# A nanobody against demethylrebeccamycin-D-glucose O-methyltransferase

The nanobody covers a patch of demethylrebeccamycin-D-glucose O-methyltransferase made of strands, neighboring loops and a short stretch of helix, where hydrophobic side chains lie among polar and acidic ones.

Target sequence: MTKTRIIETNQGIQGELNVTVYDQMMKRLRDKGWMETSQIIKSGIDKGLALEVGPGPGYLGLEWLKKTSNTQLMALDVSPDMIQLAEKNAQEYGLYQRVSYVLGNALSMPFEDEMYDAVFSSGSLHEWEEPQKVFNEINRVLKPGGLYFIGDLRRDMNLLLRWFLIWSTKPKEIIPGLITSIQASYTLKEIIDILQESQLQPTSVKKDPIGLSVIGRKVK

Starting nanobody: QLQLVESGGGLVQPGGSLRLSCEASGFTFSIIYSGWYRQAPGKQRELVAFISDKGGTLYADSVKGRFTISRDNAKNTVYLQMNSLRPEDTAIYYCATFAVSAGGYRSAKTYWGKGTPVTVSS

Structure prediction before any mutation:
Amino acid sequence: MTKTRIIETNQGIQGELNVTVYDQMMKRLRDKGWMETSQIIKSGIDKGLALEVGPGPGYLGLEWLKKTSNTQLMALDVSPDMIQLAEKNAQEYGLYQRVSYVLGNALSMPFEDEMYDAVFSSGSLHEWEEPQKVFNEINRVLKPGGLYFIGDLRRDMNLLLRWFLIWSTKPKEIIPGLITSIQASYTLKEIIDILQESQLQPTSVKKDPIGLSVIGRKVK
Amino acid sequence: QLQLVESGGGLVQPGGSLRLSCEASGFTFSIIYSGWYRQAPGKQRELVAFISDKGGTLYADSVKGRFTISRDNAKNTVYLQMNSLRPEDTAIYYCATFAVSAGGYRSAKTYWGKGTPVTVSS
């Protein structure tokens, strides 16, 4: 039986030590090839101006830029410390010219209607205080026909896989936050219900062993 | 506050060229990007060209290869060179700048010019 969702306090990751620990974990995921970069590109998000919501240390967006051409990235995060780190990582990638980081809240994005060809997000959905409102903001900032990809952990992952995920996580200092994130994450059914109350009409809502993804195209 | 003034629009024959200028003035801002948007009668405003403060550029597919965005930081001016103009390029062209004001935790916002009309017609 899947346990009831335990909501995270949605303050973002703050503080230089916490940011550094998270950076090490995300770098490890990148190095193991466990980021969603290929899935995002395969869904058709491979050109134009994209928005990343909740980039964290920025590796997903940077890997996406590295594997695409004629692309530019805007990235929105609530955490000033995380933005500072993501900018450093962009400079180390040599991609600082192709990404801009903006401090802000996804509930009320500081962007114009129909600005983006694509929006993607990974690992942030469980942190959104009002995910329906963020879905509506994603719809608002997308151009007609614009594409989106939203991925996150899911709370109903197999218990053995949950244990292996926790056991294999490094640095070990991130494990309490990982457990909190799993507990705050949604099930597939819960996300489908929330989407029905939003302006997004996804082409695909699917689960994988530890996560879920919402993929679609903005209808007019 | 940041003010944007466009110039360079007008009437031109198909195949002709125009150069739009957008001069920024005002208090100190950190500009994140500038862009040119256009809006034809009865249509939604669309991004035509984008340039970041770091020099990265993007173009709408409909203008790629014909339009070039550039920036002169000494003059606080963004340009749009429009070559091989077509009747479909007829629109009001707006300069937009996304900037962060000094002091700001709630800080980024888009500033818009008044627009400059471009008509491509025989």

All structures are computed, and every verdict on binding comes from a prediction rather than a measurement. Each mutant is compared with the reference, the best design so far, and its substitutions are dropped unless it becomes the new reference. Substitutions are always in the nanobody, and numbering runs sequentially along each chain rather than by an antibody scheme.

## CDR2 and its neighbors across the target's strands

Lys54 in CDR2 rests against target Tyr96 and Gln97, with a backbone hydrogen bond to the latter, while Ala108 in CDR3 grazes target Val102 and Pro110. What follows from Lys54 to Asn with Ala108 to Trp?

Prediction: The modelled interaction gets much weaker, and no reliable binding position emerges. Shortening the lysine may cost its helix contacts, but the bulky tryptophan could also contribute.

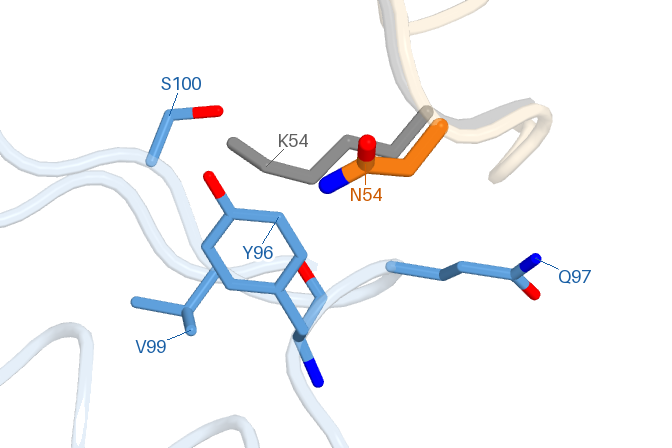
Lys54 to Asn, overlaid on the reference pose, with the old side chain gray, the new one orange and target Tyr96, Gln97, Val99 and Ser100 blue. The close-ups each come from a single predicted structure, whose polar contacts are dashed; only those that persist from model to model count as bonds in the text.

Ser52 brushes target Gln97 and Ser100, and Leu58 lies against target Gly48, Leu49, Asn70, Thr71 and Gln72. How does Ser52 to Tyr with Leu58 to Ile fare?

Prediction: This mutant is a far poorer predicted binder, and its placement is uncertain. Isoleucine preserves size and hydrophobicity, so crowding by the tyrosine seems the likelier cause.

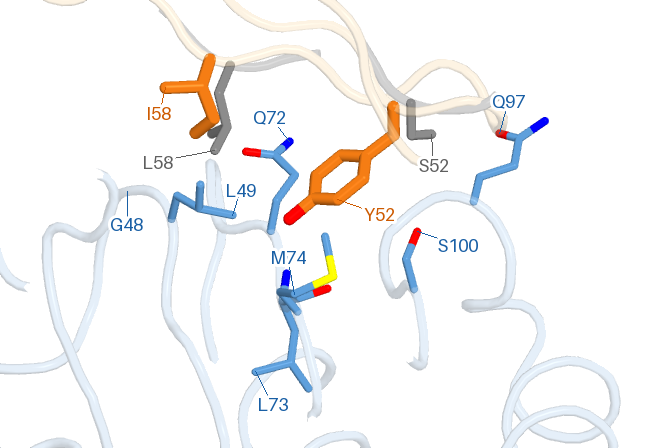
Leu58 to Ile and Ser52 to Tyr near target Leu49, Gln72, Gln97 and Ser100.

Phe50 presses on target Leu49 and Gln72, while Gly56 just reaches target Gln72 and Gln97. What about Phe50 to Leu with Gly56 to Tyr?

Prediction: The calculation strongly disfavors the pair and yields no dependable complex. Either lost aromatic packing or lost glycine flexibility could be responsible.

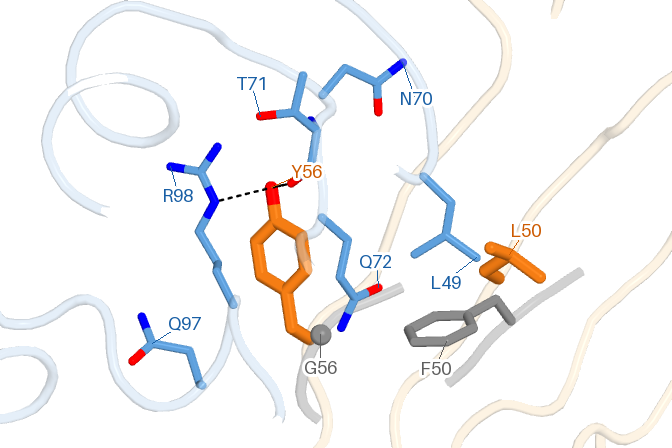
Gly56 to Tyr and Phe50 to Leu beside target Leu49, Gln72 and Gln97.

Tyr33 in CDR1 meets target Met74 and Met115. What happens when Tyr33 to Arg joins Lys54 to Tyr, at the target helix, and Leu58 to Phe, beside target Leu49?

Prediction: The mutant is far less likely to bind, by the model, and cannot be placed with confidence. A charged arginine may suit the methionines poorly, though its effect is not isolated.

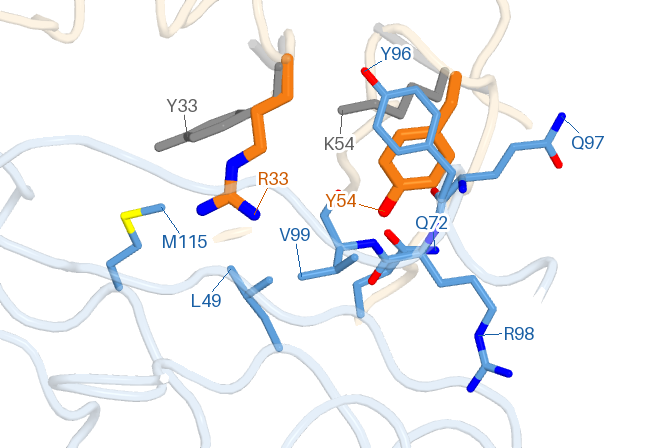
Lys54 to Tyr and Tyr33 to Arg, overlaid on the reference pose, near target Tyr96, Gln97 and Met115.

Phe98 in CDR3 nestles among target Met74, Val102, Pro110 and Phe111. Ile32 skims target Met74, Ser100 and Val102, as Gly56 does target Gln72 and Gln97. What do Ile32 to Leu, Gly56 to Ser and Phe98 to Leu do together?

Prediction: They are predicted to diminish binding greatly, leaving no convincing pose. Leucine may fill the hydrophobic patch less fully than the phenylalanine ring, but all three substitutions remain suspects.

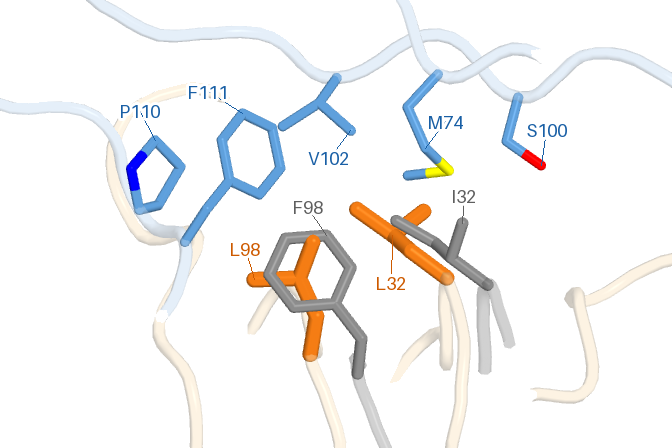
Phe98 to Leu and Ile32 to Leu with target Met74, Val102, Pro110 and Phe111.

Tyr33 covers the target methionines, Ser52 lightly touches target Gln97, and Leu58 contacts target Leu49. How does the model treat Tyr33 to Trp, Ser52 to His and Leu58 to Asp?

Prediction: Computed binding is much weaker, with no trustworthy arrangement. Burying a charge at position 58 is probably costly, and the larger side chains may not fit.

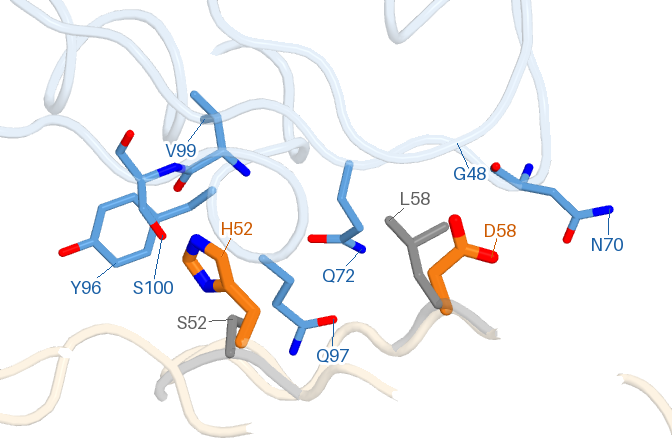
Leu58 to Asp and Ser52 to His, overlaid on the reference pose, near target Gly48, Gln72, Gln97 and Ser100.

Thr110 in CDR3 leans on target Glu112. What if Thr110 to Arg accompanies Ser52 to Tyr, at the edge of target Gln97 and Ser100?

Prediction: The combination is heavily disfavored by the calculation, and its position is unresolved. Arginine could in principle pair with glutamate, but Tyr52 now appears in two poor mutants, suggesting limited room there.

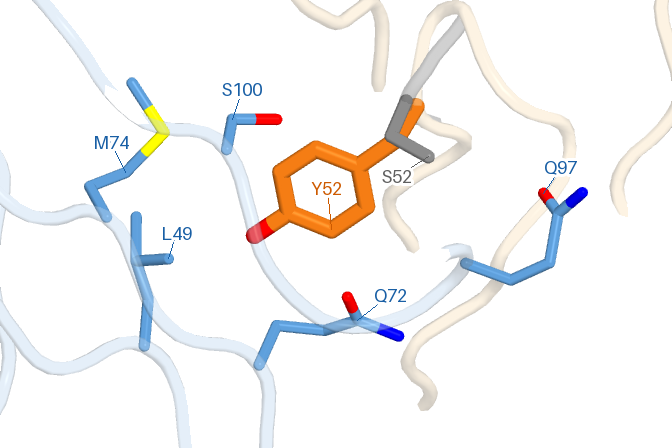
Ser52 to Tyr among target Leu49, Gln72, Met74, Gln97 and Ser100.

Phe29 in CDR1 makes no lasting target contact, whereas Leu58 spans target Gly48, Leu49 and Asn70 through Gln72. What comes of Phe29 to Tyr with Leu58 to Ile?

Prediction: The modelled interaction gets much stronger, and this mutant becomes the reference. Ile58 keeps the leucine's contacts except target Asn70, and Tyr29 still has no steady partner. Nanobody Phe50 gains target Met74, Thr110 hydrogen-bonds to target Glu112, and Lys54 loses its backbone bond to target Gln97. A subtle reseating may help, though the contacts do not show which substitution drives it. The result also points to Tyr52 as the problem in the earlier Ile58 mutant.

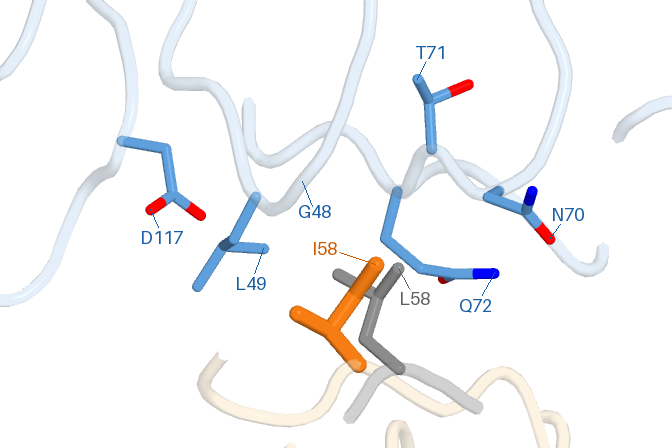
Leu58 to Ile against target Gly48, Leu49, Asn70, Thr71 and Gln72.

## The target's helix and the strand around Leu103

Ser52 now grazes target Gln72, Gln97 and Ser100. Lys54 lies along target Tyr96 and Gln97 and hydrogen-bonds to the backbone of target Val99. How does Ser52 to Asn with Lys54 to Tyr compare?

Prediction: It is a poorer predicted binder. The nanobody adopts another pose, with Asn52 on target Trp167 and Tyr54 on target Lys170, perhaps because the lysine anchors the original one.

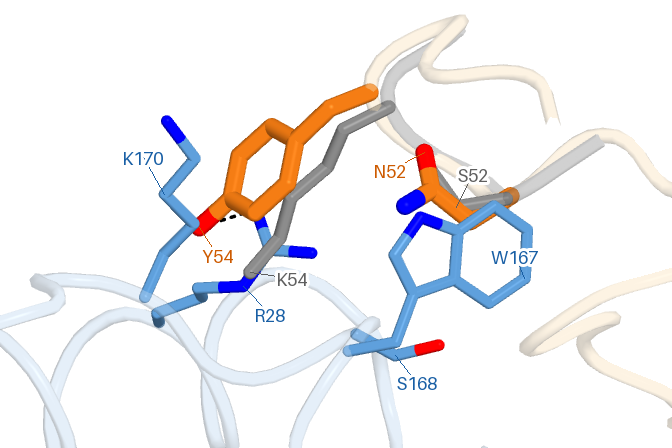
Lys54 to Tyr and Ser52 to Asn, with the reference overlaid on the mutant's pose, near target Trp167 and Lys170.

Arg106 in CDR3 contacts target Leu103. What results from Arg106 to Met together with Lys54 to Tyr at the target helix?

Prediction: By the model, binding becomes far less likely. The pose again changes, putting Tyr54 on target Lys170 and Met106 loosely against target Ser122, Gly123 and Leu153. Both displaced mutants share Lys54 to Tyr, which implicates that substitution.

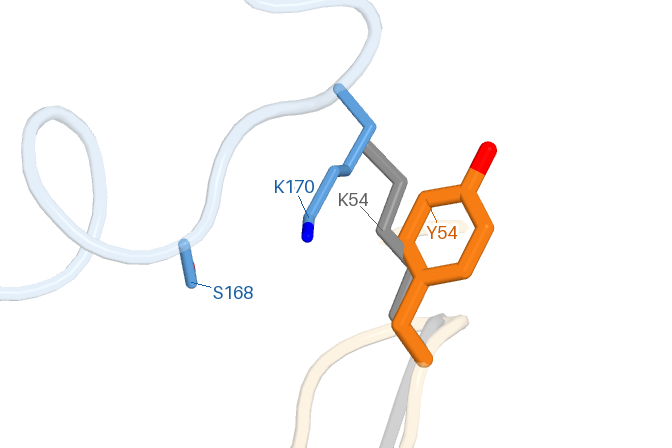
Lys54 to Tyr, with the reference overlaid on the mutant's pose, near target Ser168 and Lys170.

Tyr105 has no consistent target partner, while its neighbor Arg106 rests on target Leu103. What is the effect of Tyr105 to Pro with Arg106 to Met?

Prediction: The pair is predicted to boost binding and enters the reference. Both new residues contact target Leu103, and Met106 also reaches target Gly104. Nonpolar side chains plausibly suit this leucine, and proline may stiffen the loop.

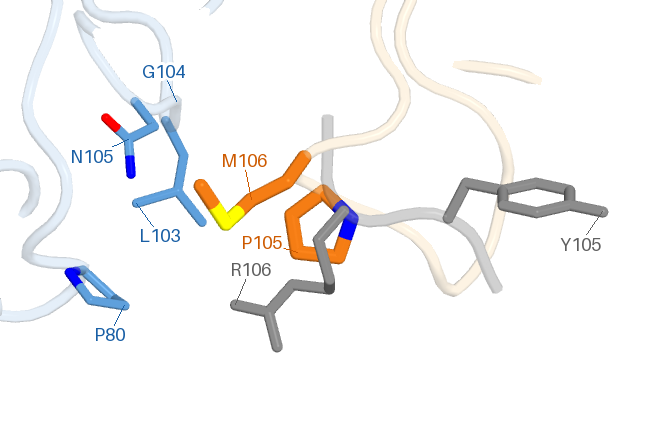
Arg106 to Met and Tyr105 to Pro around target Pro80, Leu103, Gly104 and Asn105.

## The CDR2 and CDR3 edges

Ile58 sits against target Gly48, Leu49, Thr71 and Gln72, while Ser52 and Gly56 both brush target Gln72 and Gln97. How do Ser52 to Gly, Gly56 to Asn and Ile58 to Glu fare?

Prediction: The modelled interaction weakens sharply, and no reliable pose remains. As with aspartate, an acid at position 58 may be hard to bury, although the glycine changes could also disturb the loop.

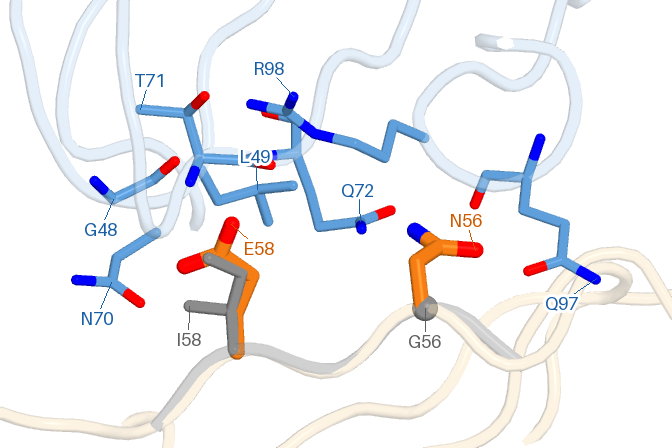
Ile58 to Glu and Gly56 to Asn, overlaid on the reference pose, near target Gly48, Leu49, Gln72 and Gln97.

Ser52 and Ile58 have those same contacts, and nanobody Gly104 has no steady one. What about Ser52 to Asn, Ile58 to Tyr and Gly104 to Asp?

Prediction: The calculation favors this mutant, which becomes the reference. Asn52 hydrogen-bonds to the backbone of target Gln97. Tyr58 covers target Gly48, Leu49 and Gln72 and hydrogen-bonds to target Lys143, while Asp104 finds no lasting partner. Nanobody Tyr37 and Leu47 gain target Glu112 and Met115 respectively, and Lys54 regains its backbone bond, though Phe50 loses target Gln72 and Met74. The added hydrogen bonds may explain the gain, but no substitution is tested alone.

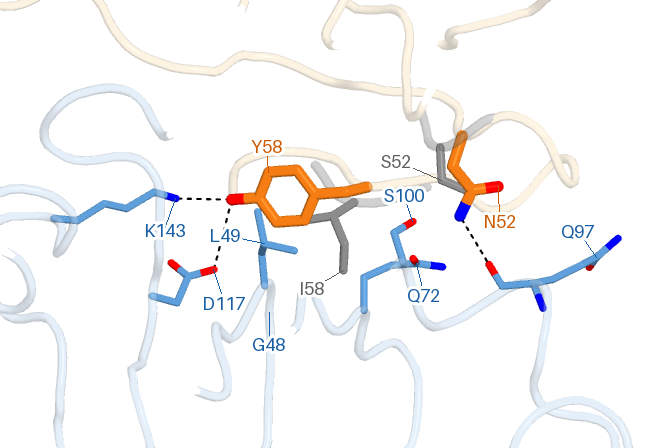
Ile58 to Tyr and Ser52 to Asn with target Leu49, Gln72, Gln97 and Lys143.

Asn52 bonds to target Gln97, Met106 covers target Leu103 and Gly104, and Ala108 meets target Pro110. What follows from Asn52 to Thr, Met106 to His and Ala108 to Trp?

Prediction: Binding is predicted to diminish. Thr52 lacks the hydrogen bond, and His106 keeps only target Leu103. Trp108 adds target Val102, nanobody Ile32 and Phe50 gain target Met74, and Phe50 recovers target Gln72, but this extra packing apparently fails to compensate.

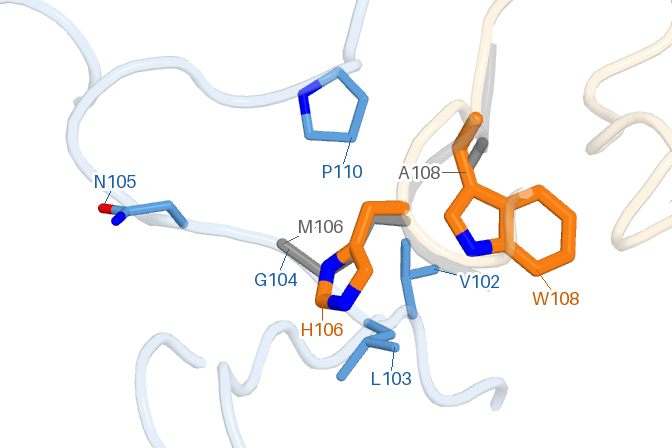
Ala108 to Trp and Met106 to His beside target Val102, Leu103, Gly104 and Pro110.

## The whole interface

The best design, a far better predicted binder than the start, carries Tyr29, Asn52, Tyr58, Asp104, Pro105 and Met106.

Final nanobody: QLQLVESGGGLVQPGGSLRLSCEASGFTYSIIYSGWYRQAPGKQRELVAFINDKGGTYYADSVKGRFTISRDNAKNTVYLQMNSLRPEDTAIYYCATFAVSAGDPMSAKTYWGKGTPVTVSS

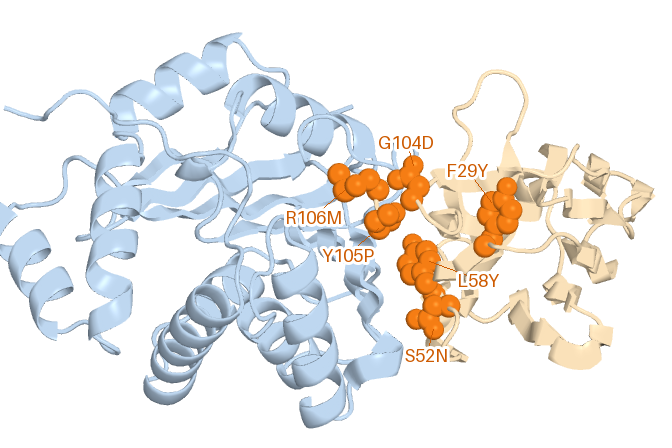
The final complex, with the target pale blue, the nanobody pale orange and side chains that differ from the start as orange spheres.

The predictions favor an aromatic center: Tyr33 on target Met74 and Met115, Phe50 on target Leu49, and Phe98 on target Val102, Pro110 and Phe111. In CDR2 they favor Asn52 and Lys54 for hydrogen bonding at target Gln97, and an uncharged packing residue at 58, with tyrosine also reaching target Lys143. In CDR3 they favor nonpolar Pro105 and Met106 over target Leu103, and Thr110 bonding to target Glu112, supported by framework Tyr37 and Trp112.

They disfavor mutants that replace Lys54 or Gly56, alter the central aromatics, or introduce a ring at 52, an acid at 58 or tryptophan at 108. Because every mutant combines substitutions, each of these preferences remains an inference.